# Nanobody design against a gammaproteobacterial CBS domain-containing protein

Target, a CBS domain-containing protein from Gammaproteobacteria: MLVSNYMTQSPVTIREDADYGTASDIMQTKNLHHLPVVDSAGEVIGILTRRDLQLAAQHFMEAPVEVSDVMHTPVMTATPDMNLVKAAEVMMENRIGCLPVLADDKQVIGMVTETDLFRALIDALDK

Starting nanobody (numbered sequentially, as is the target): EVQLVESGGGVVQPGGSLRLSCVASRIIVSLRAMAWYRQTPGNQRDWLATIRRNGRTVYADSVKGRFTVSRDNAKNTVYLQMNSLRPEDTALYYCRDVPYGYWGQGTLVTVSS

Computed backbone of the complex, before any changes:
């Protein structure tokens, strides 16, 4: 089982300097729990989660909040050829719910999440 | 455990200047958005300024043009340069890591004639 067999292709991403409202709107309207955060070159520099936005809302206290203020960094990533068990181990050991999947040129080509791991588990157990 | 220690407060006349310092431990200030707040008795803490991970800064309208936030990465320290101080700037000043919200003990600034 490879990461490429279970990943979401061409994930929605967000810029590090997007404001809280933009990030919240994207997650709500697209029903997303995770967003890869990219810089101006398109390279992944972090992960934003719905939980991060919810927690930040409790602490705004008038401060204007951007994605970079609340994202997880540094980001751990996967490759499409990575064994899915290895990706699961990385997620579990680091207590993270997803990994951006990078091509050789560091372009974000996918995202593997806990939901993808559950699909893989169901497939493996149903055989 | 994260620890933030503010210093540099004191008594100053109107129109004067002070530079506050916030020394951090167990976090790296250049990898976080760091902010300054102030509080008067009986009120909520008011946000003043933020320096973001990439060095961009943003200010509350009440202090824009008078206050400057900066950092020294080698000393793991954030600064607030306060110029043209007014009596209404009298407050306890705090630094904070955004968004996860540790607070220091604060440093007192008194602006009085």
């Amino acid at each position: 089982m490879l990461v490429s067999n279970y990943m979401t292709q061409s994930p929605v991403t967000i810029r590090e300097d997007a404001d809280y409202g933009t990030a919240s709107d994207i997650m709500q309207t697209k029903n997303l729990h995770h967003l890869p955060v990219v810089d101006s070159a398109g390279e992944v520099i972090g992960i934003l989660t719905r939980r991060d936005l919810q927690l930040a809302a409790q602490h705004f206290m008038e401060a204007p909040v951007e994605v970079s203020d609340v994202m997880h960094t540094p980001v751990m990533t996967a490759t499409p050829d990575m064994n899915l068990v290895k990706a699961a181990e990385v997620m579990m050991e680091n207590r993270i719910g997803c990994l951006p999947v990078l091509a050789d040129d560091k372009q974000v080509i996918g995202m593997v999440t806990e939901t993808d791991l559950f699909r893989a588990l169901i497939d493996a157990l149903d055989k | 455990e994260v620890q933030l220690v503010e210093s540099g407060g004191g008594v100053v006349q109107p129109g004067g200047s002070l530079r506050l310092s916030c020394v951090a431990s167990r976090i790296i200030v250049s990898l976080r958005a760091m902010a300054w707040y102030r509080q008067t008795p009986g009120n909520q803490r008011d946000w003043l300024a933020t320096i973001r991970r990439n060095g961009r800064t943003v200010y509350a309208d009440s202090v824009k043009g008078r206050f400057t936030v900066s950092r020294d990465n080698a000393k793991n320290t954030v600064y607030l340069q306060m110029n043209s101080l007014r009596p209404e700037d009298t407050a306890l000043y705090y630094c904070r890591d955004v968004p996860y919200g540790y607070w220091g003990q604060g440093t007192l600034v008194t602006v009085s004639s």

All structures and outcomes described here are computed predictions, and none was measured in an experiment.

Round 1. The binder's CDR2 mutations Arg52→Leu and Arg56→Lys made predicted binding much weaker. Arg52 had formed salt bridges with the target's Glu66 and Asp69 and a hydrogen bond to the backbone of its Pro64, while Arg56 also paired with Glu66. The variant had no reliable pose. Lysine keeps a positive charge but leucine cannot pair with acids, which makes position 52 the likelier cause.

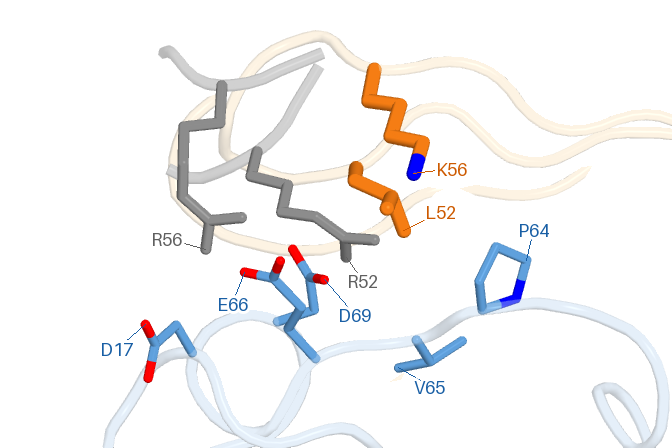
Arg52→Leu and Arg56→Lys near Pro64, Glu66 and Asp69, with old side chains in gray, new ones in orange and target residues in blue. Only one of the repeated predictions is pictured each time, with dashes for its possible hydrogen bonds; the description keeps to bonds found in a majority of the models.

Round 2. With Arg52→Lys and, in CDR3, Pro99→Val, the modelled interaction got weaker. Lys52 still paired with the target's Glu66 and Asp69 but lacked the hydrogen bond to Pro64, perhaps because an amine offers fewer bonding directions than arginine's guanidinium. Position 99 exchanged proline's contacts with the target's helical Ala56 and Val70 for a backbone hydrogen bond to His59. Either mutation could have been responsible.

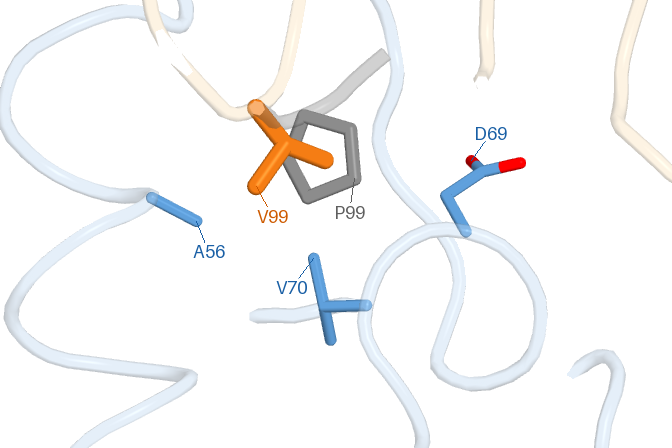
Pro99→Val with the target's Ala56, Asp69 and Val70.

Round 3. Arg52→Phe together with Pro99→Arg was computed to be highly unfavorable. The binder could not be placed with confidence. An aromatic ring cannot reproduce the salt bridges of Arg52, and a new positive charge in CDR3 evidently did not make up for them.

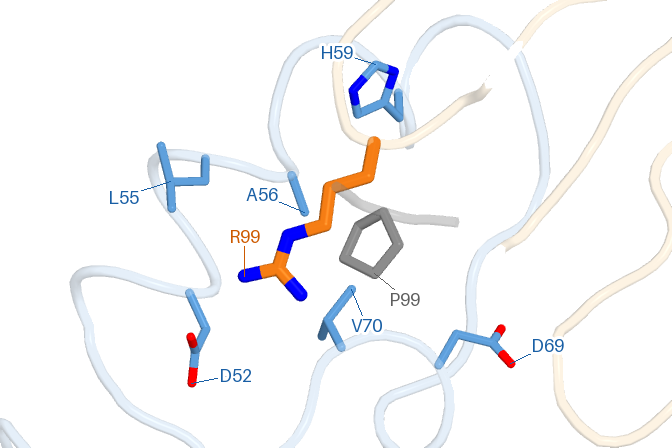
Pro99→Arg among the target's Asp52, Ala56, His59 and Val70.

Round 4. Predicted binding was far weaker with Arg52→Glu and Arg56→Lys, and again no dependable pose emerged. In the original orientation, Glu52 would face the target's Glu66 and Asp69, presumably turning attraction into repulsion.

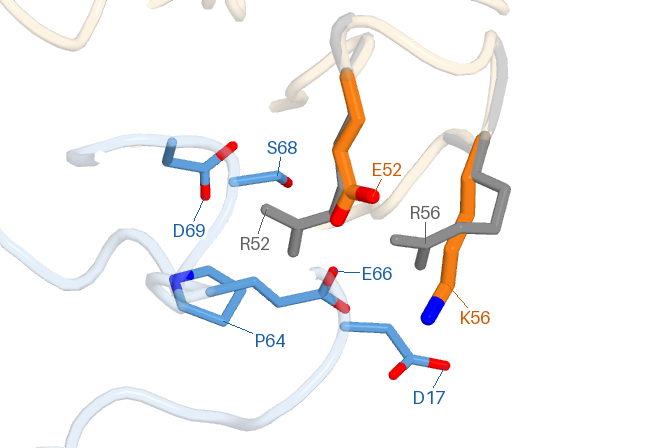
Arg52→Glu and Arg56→Lys, laid onto the earlier design's pose, near the target's Pro64, Glu66 and Asp69.

Round 5. Ala33→Gly in CDR1 and Val98→Ile in CDR3 made the modelled interaction stronger. Ala33 had rested against the target's Asp69, whereas Gly33 bonded to it backbone to backbone, possibly because losing the methyl group allowed a closer approach. Val98 had only grazed Asp69, and the larger Ile98 lay against both it and His59. Although the binder's Pro99 lost its close fit with the target's Ala56 and Val70, this became the best design so far, with both mutations carried forward.

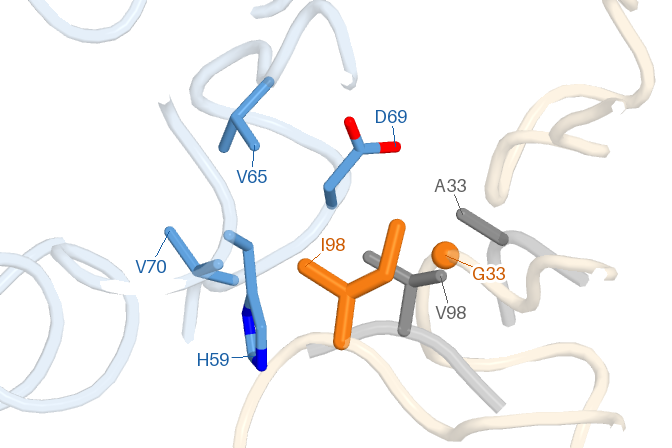
Val98→Ile and Ala33→Gly beside the target's His59, Val65, Asp69 and Val70.

Round 6. The CDR2 pair Arg52→Glu and Val58→Asn left predicted binding much weaker than in the best design so far. No trustworthy complex was obtained. Besides reversing the charge at 52, the pair put a polar amide where valine had made a nonpolar contact with the target's Pro64. The charge reversal alone may have been enough.

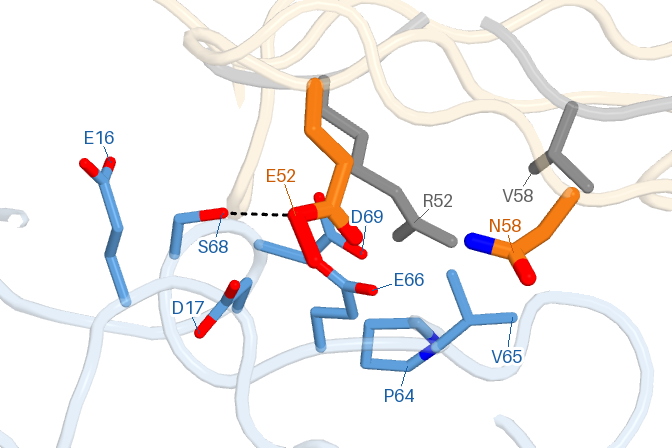
Arg52→Glu and Val58→Asn near the target's Pro64, Glu66 and Asp69.

Round 7. Combining Arg56→Lys with Ile98→Thr was computed to be unfavorable. Lys56 preserved the salt bridge to the target's Glu66. Thr98 gained a hydrogen bond to the backbone of Asp69 but no longer reached His59, suggesting that nonpolar bulk was worth more here. The pose survived with Lys56, which further implicated position 52 in rounds 1 and 4.

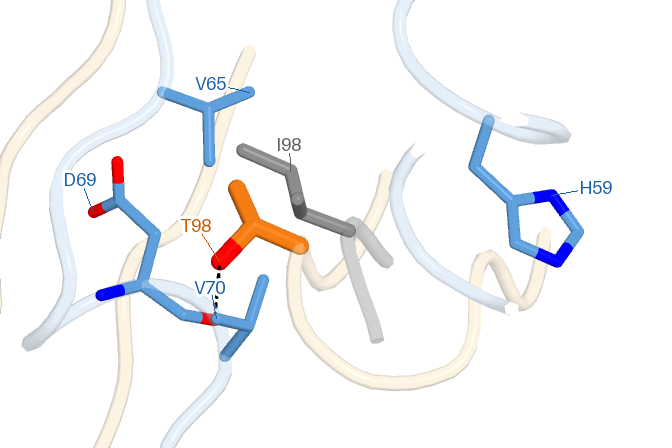
Ile98→Thr with the target's His59, Val65, Asp69 and Val70.

Round 8. Three CDR3 mutations, Arg96→Ser, Pro99→Ser and Gly101→Ser, weakened the modelled interaction. Arg96 had leaned on the target's His59, but Ser96 held no lasting contact. Ser99 was as marginal as the proline, and Ser101 lost glycine's faint touch on His59. The binder's Tyr100 now met that histidine, yet the small serines probably left too little surface against the target.

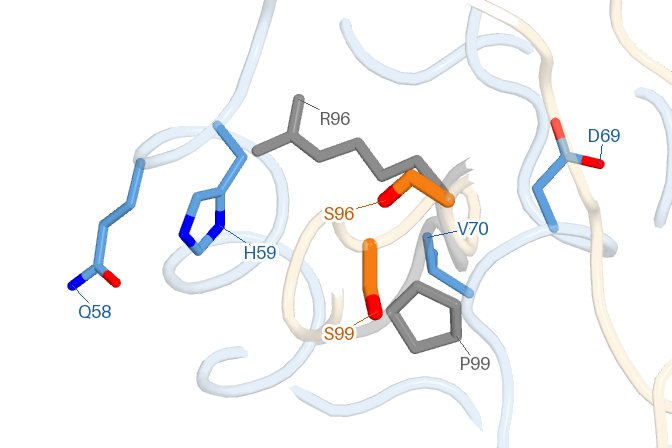
Pro99→Ser and Arg96→Ser near the target's Gln58, His59 and Val70.

Round 9. Arg56→Gln in CDR2 with Asp97→Glu in CDR3 gave far weaker predicted binding. Neutral glutamine cannot keep the salt bridge to the target's Glu66, while Asp97 had made no consistent contact to lose. The variant had no credible pose, and the earlier contacts do not explain so large an effect.

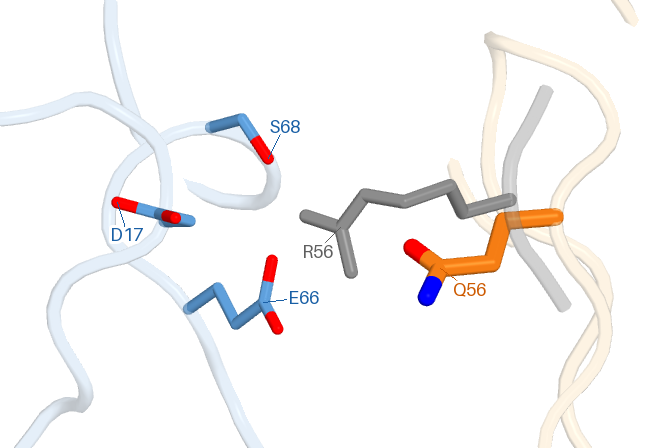
Arg56→Gln near the target's Asp17, Glu66 and Ser68.

Round 10. When Gly33→Glu was paired with Arg56→Phe, the modelled interaction got much weaker. Its geometry was left uncertain. Glutamate would bring bulk and negative charge to the spot where Gly33 bonded to the target's Asp69, and phenylalanine would remove a charged partner of Glu66. Both plausibly contributed.

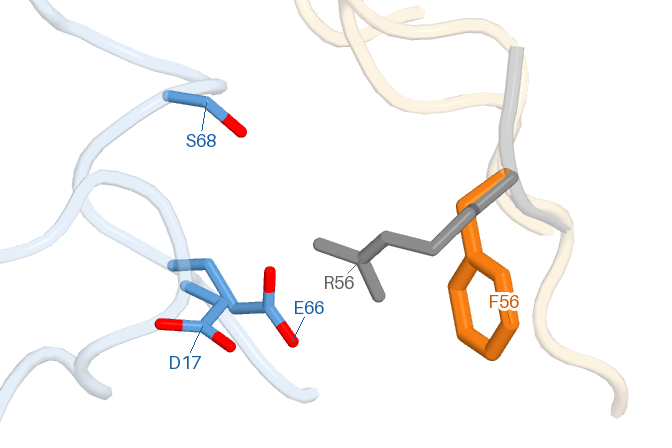
Arg56→Phe, laid onto the earlier design's pose, near the target's Asp17, Glu66 and Ser68.

Round 11. Predicted binding was weaker after Arg56→Asn and Pro99→Asn. Asn56 lost touch with the target, giving up the Glu66 salt bridge, and the framework's Trp47 came away from Glu62. Asn99 gained a hydrogen bond to the backbone of the target's Asp69, and the binder's Tyr37 and Ile98 reached Phe60, apparently without compensating. A pose could therefore persist without a charge at 56.

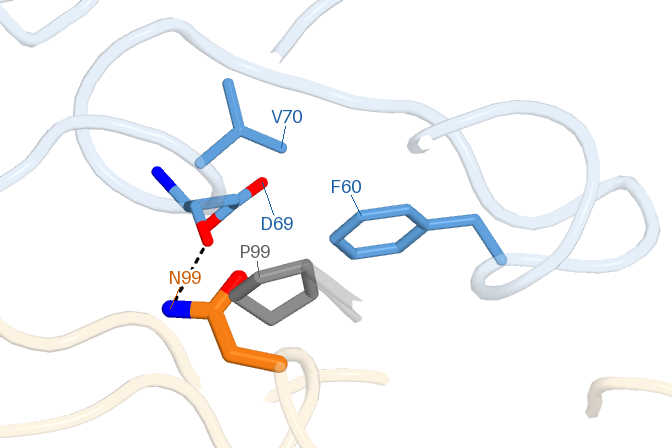
Pro99→Asn with the target's Phe60, Asp69 and Val70.

Round 12. Gly33→Ala and Pro99→Leu left predicted binding essentially unchanged. Ala33 again rested on the target's Asp69 without the backbone bond, and the binder's Ile98 and Arg53 lost contact with Asp69 and Met71, respectively. Leu99, however, settled against Val70 and made a backbone hydrogen bond to His59. Gains and losses may have cancelled, and the round 5 design was retained.

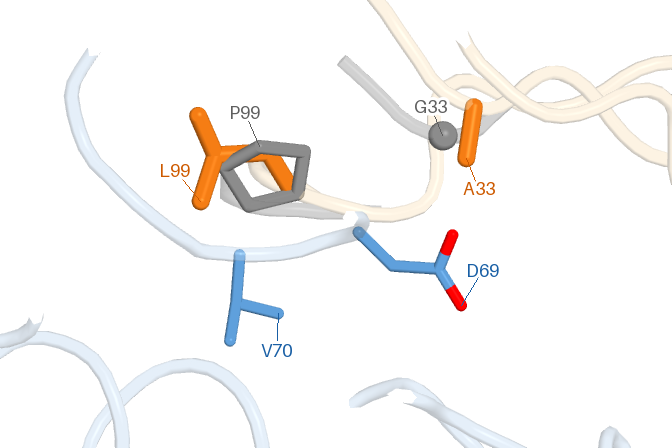
Pro99→Leu and Gly33→Ala beside the target's Asp69 and Val70.

Round 13. In CDR3, Arg96→Phe and Pro99→Lys were together computed to be favorable. Phe96 kept the contact with the target's His59, offering the imidazole an uncharged aromatic neighbor. Where proline had only brushed the surface, Lys99 lay along the target's Val70, hydrogen-bonded to its backbone and formed a salt bridge with the target's Asp52. Lysine's long nonpolar stem and charged tip seem suited to this mixed patch, though neither mutation was tested alone. Both entered the best design so far.

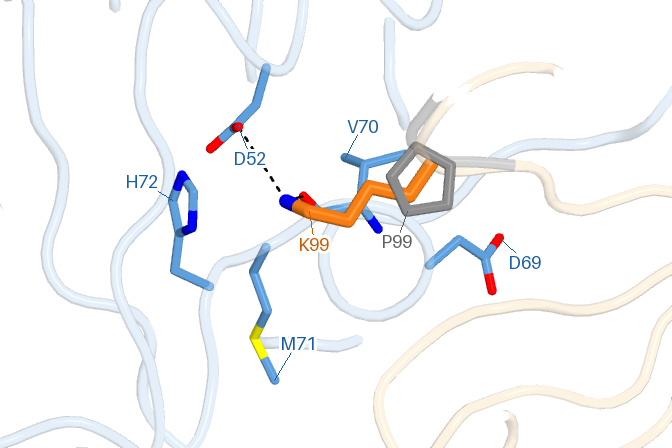
Pro99→Lys with the target's Asp52, Val70, Met71 and His72.

Round 14. With Ile28→Asp in CDR1 and Arg53→Ser and Asn54→Gly in CDR2, the modelled interaction got stronger. Position 28 made no stable contact before or after. Ser53 sat against the target's Ser68, replacing arginine's salt bridge to Glu16 and contact with Met71, and Gly54 dropped a slight touch on Glu16. The binder's Arg56 gained contact with Asp17, while Lys99 lost its salt bridge and its hydrogen bond to Val70. Smaller side chains may have let CDR2 seat better, but the contacts do not clearly explain the gain. All three mutations were carried forward.

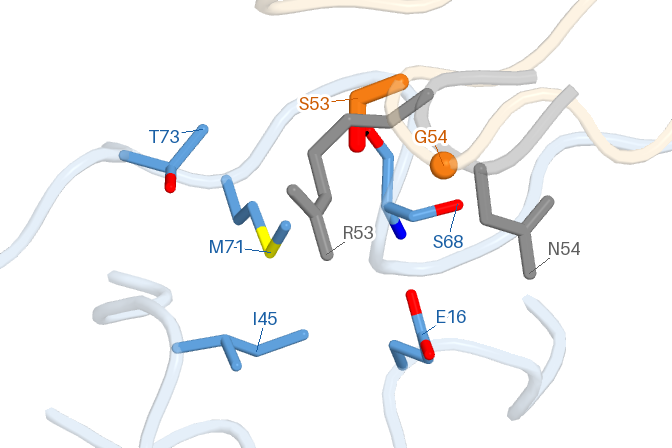
Arg53→Ser and Asn54→Gly near the target's Glu16, Ser68 and Met71.

Round 15. Leu31→His in CDR1, with Ser53→Thr and Arg56→Ala in CDR2, was computed to be unfavorable. Leu31 had covered the target's loop residues Thr73 and Pro74; His31 bonded to the backbone of Thr73 but lost Pro74. Thr53 added a hydrogen bond to the backbone of Ser68 and a contact with Met71. Ala56 on the binder reached neither Asp17 nor Glu66, a loss that may have outweighed the new hydrogen bonds.

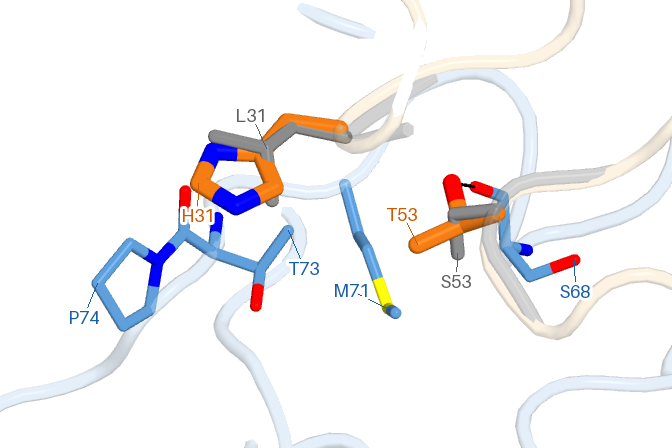
Leu31→His and Ser53→Thr with the target's Ser68, Met71, Thr73 and Pro74.

Round 16. Arg32→Ile in CDR1 plus Arg52→Ser made predicted binding much weaker. The variant found no convincing pose. Arg32 had merely skimmed the target's Ser68 and Asp69, so the larger loss was probably at 52, where a short, neutral serine cannot bridge Glu66 and Asp69.

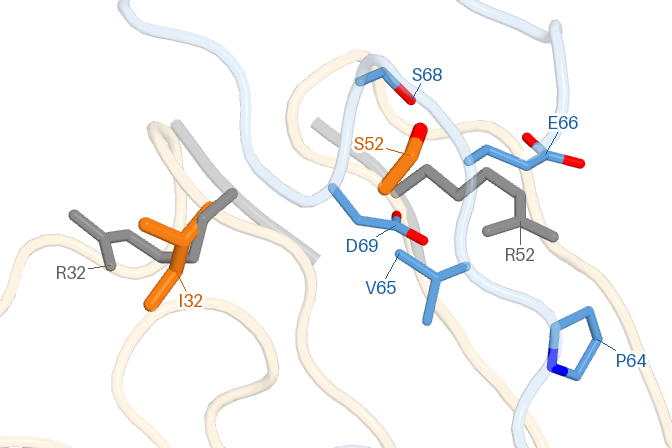
Arg52→Ser and Arg32→Ile near the target's Glu66, Ser68 and Asp69.

Round 17. The modelled interaction was far weaker with Arg52→Leu and Arg56→Phe, and no placement of the binder was reliable. Two hydrophobic side chains replaced the arginines that had engaged the target's Asp17, Glu66 and Asp69, likely leaving these acids without suitable partners.

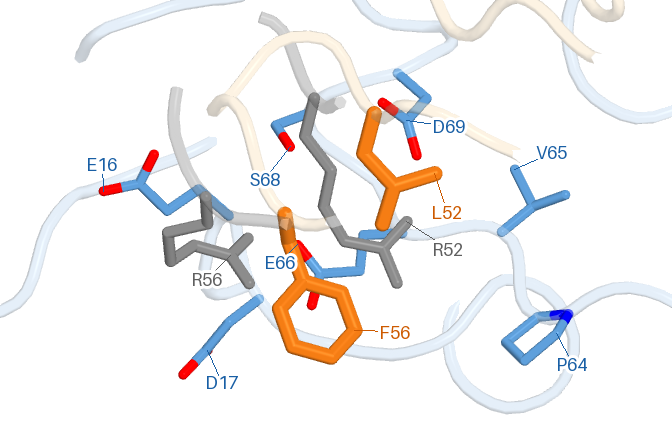
Arg52→Leu and Arg56→Phe near the target's Asp17, Pro64, Glu66 and Asp69.

Round 18. Gly33→Ser and Arg52→Ile were computed to be strongly unfavorable as a pair. Both positions had engaged the target's Asp69, and the pose was now unresolved. Serine may have crowded the backbone bond, but the similarly small alanine had been tolerated in round 12, which points more to the loss of Arg52.

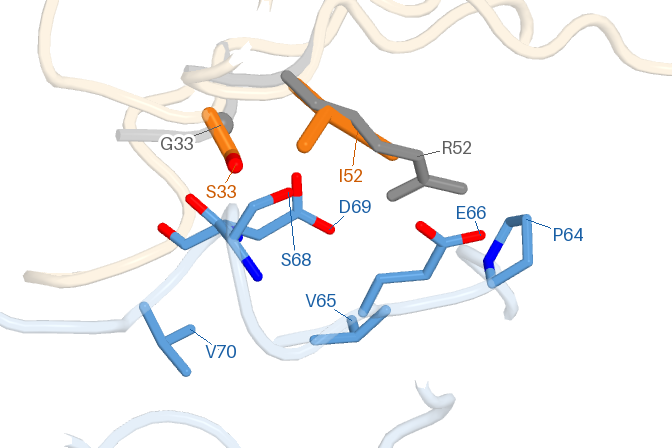
Arg52→Ile and Gly33→Ser, laid onto the earlier design's pose, near the target's Pro64, Glu66 and Asp69.

Round 19. After Lys99→Tyr and Tyr100→Asn in CDR3, predicted binding was much weaker. Tyr99 kept the contact with the target's Val70 and hydrogen-bonded to the target's Asp52, but lacked lysine's bond to the backbone of Met71. Asn100, like the tyrosine before it, only grazed His59, and the binder's Ile98 lost contact with Val65. These modest shifts do not account for the size of the drop.

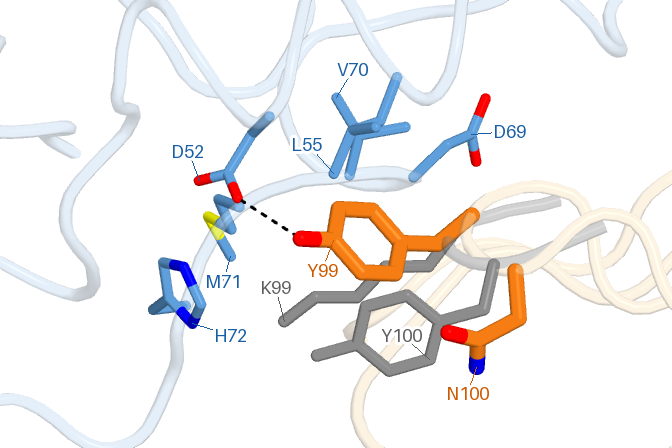
Lys99→Tyr and Tyr100→Asn near the target's Asp52, Val70 and Met71.

The best design overall came from round 14 and carried Ile28→Asp, Ala33→Gly, Arg53→Ser, Asn54→Gly, Arg96→Phe, Val98→Ile and Pro99→Lys. Its predicted binding was far stronger than that of the starting nanobody, and its interface was modelled with confidence.

Final sequence: EVQLVESGGGVVQPGGSLRLSCVASRIDVSLRGMAWYRQTPGNQRDWLATIRSGGRTVYADSVKGRFTVSRDNAKNTVYLQMNSLRPEDTALYYCFDIKYGYWGQGTLVTVSS

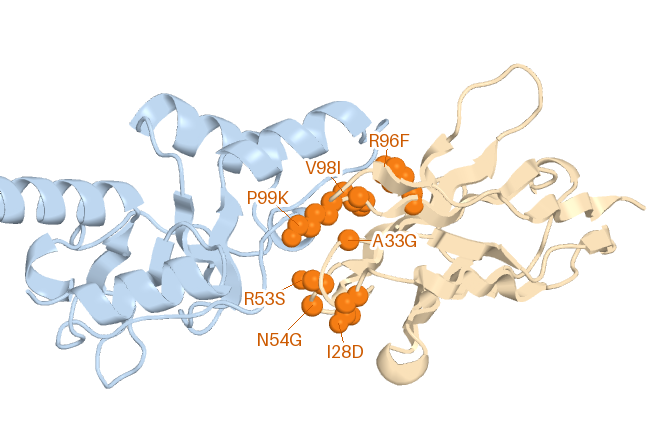
The final complex, with the target in pale blue, the binder in pale orange and side chains that differ from the start as orange spheres.

Against this target, the predictions favored positive charge facing Glu66 and Asp69 above all. The binder's Arg52 paired with both and also bonded to the backbone of Pro64. Among its replacements, always tested with another mutation, only lysine preserved a pose. Arg56 supported it at Glu66 and Asp17, and every variant that changed it had weaker predicted binding.

Around those charges, the predictions favored a close fit. On the binder, that meant glycine at 33 for the backbone bond to Asp69, small residues at 53 and 54, isoleucine at 98 against Val65 and Asp69, phenylalanine at 96 against His59, and lysine at 99 along Val70 and the Met71 backbone. These arrived in groups, so their individual shares are uncertain. Largely nonpolar contacts completed the interface: the binder's Leu31 met the target's Thr73 and Pro74, its Trp47 and Val58 met Pro64, and its framework residues Tyr37, Arg45 and Trp103 surrounded Met61.

The predictions argued against neutral or acidic residues at binder positions 52 and 56, an acid at 33, and small polar residues in place of the larger CDR3 side chains at 96 and 98. Variants that gained a hydrogen bond while giving up a salt bridge to Glu66 or nonpolar contact generally had weaker predicted binding.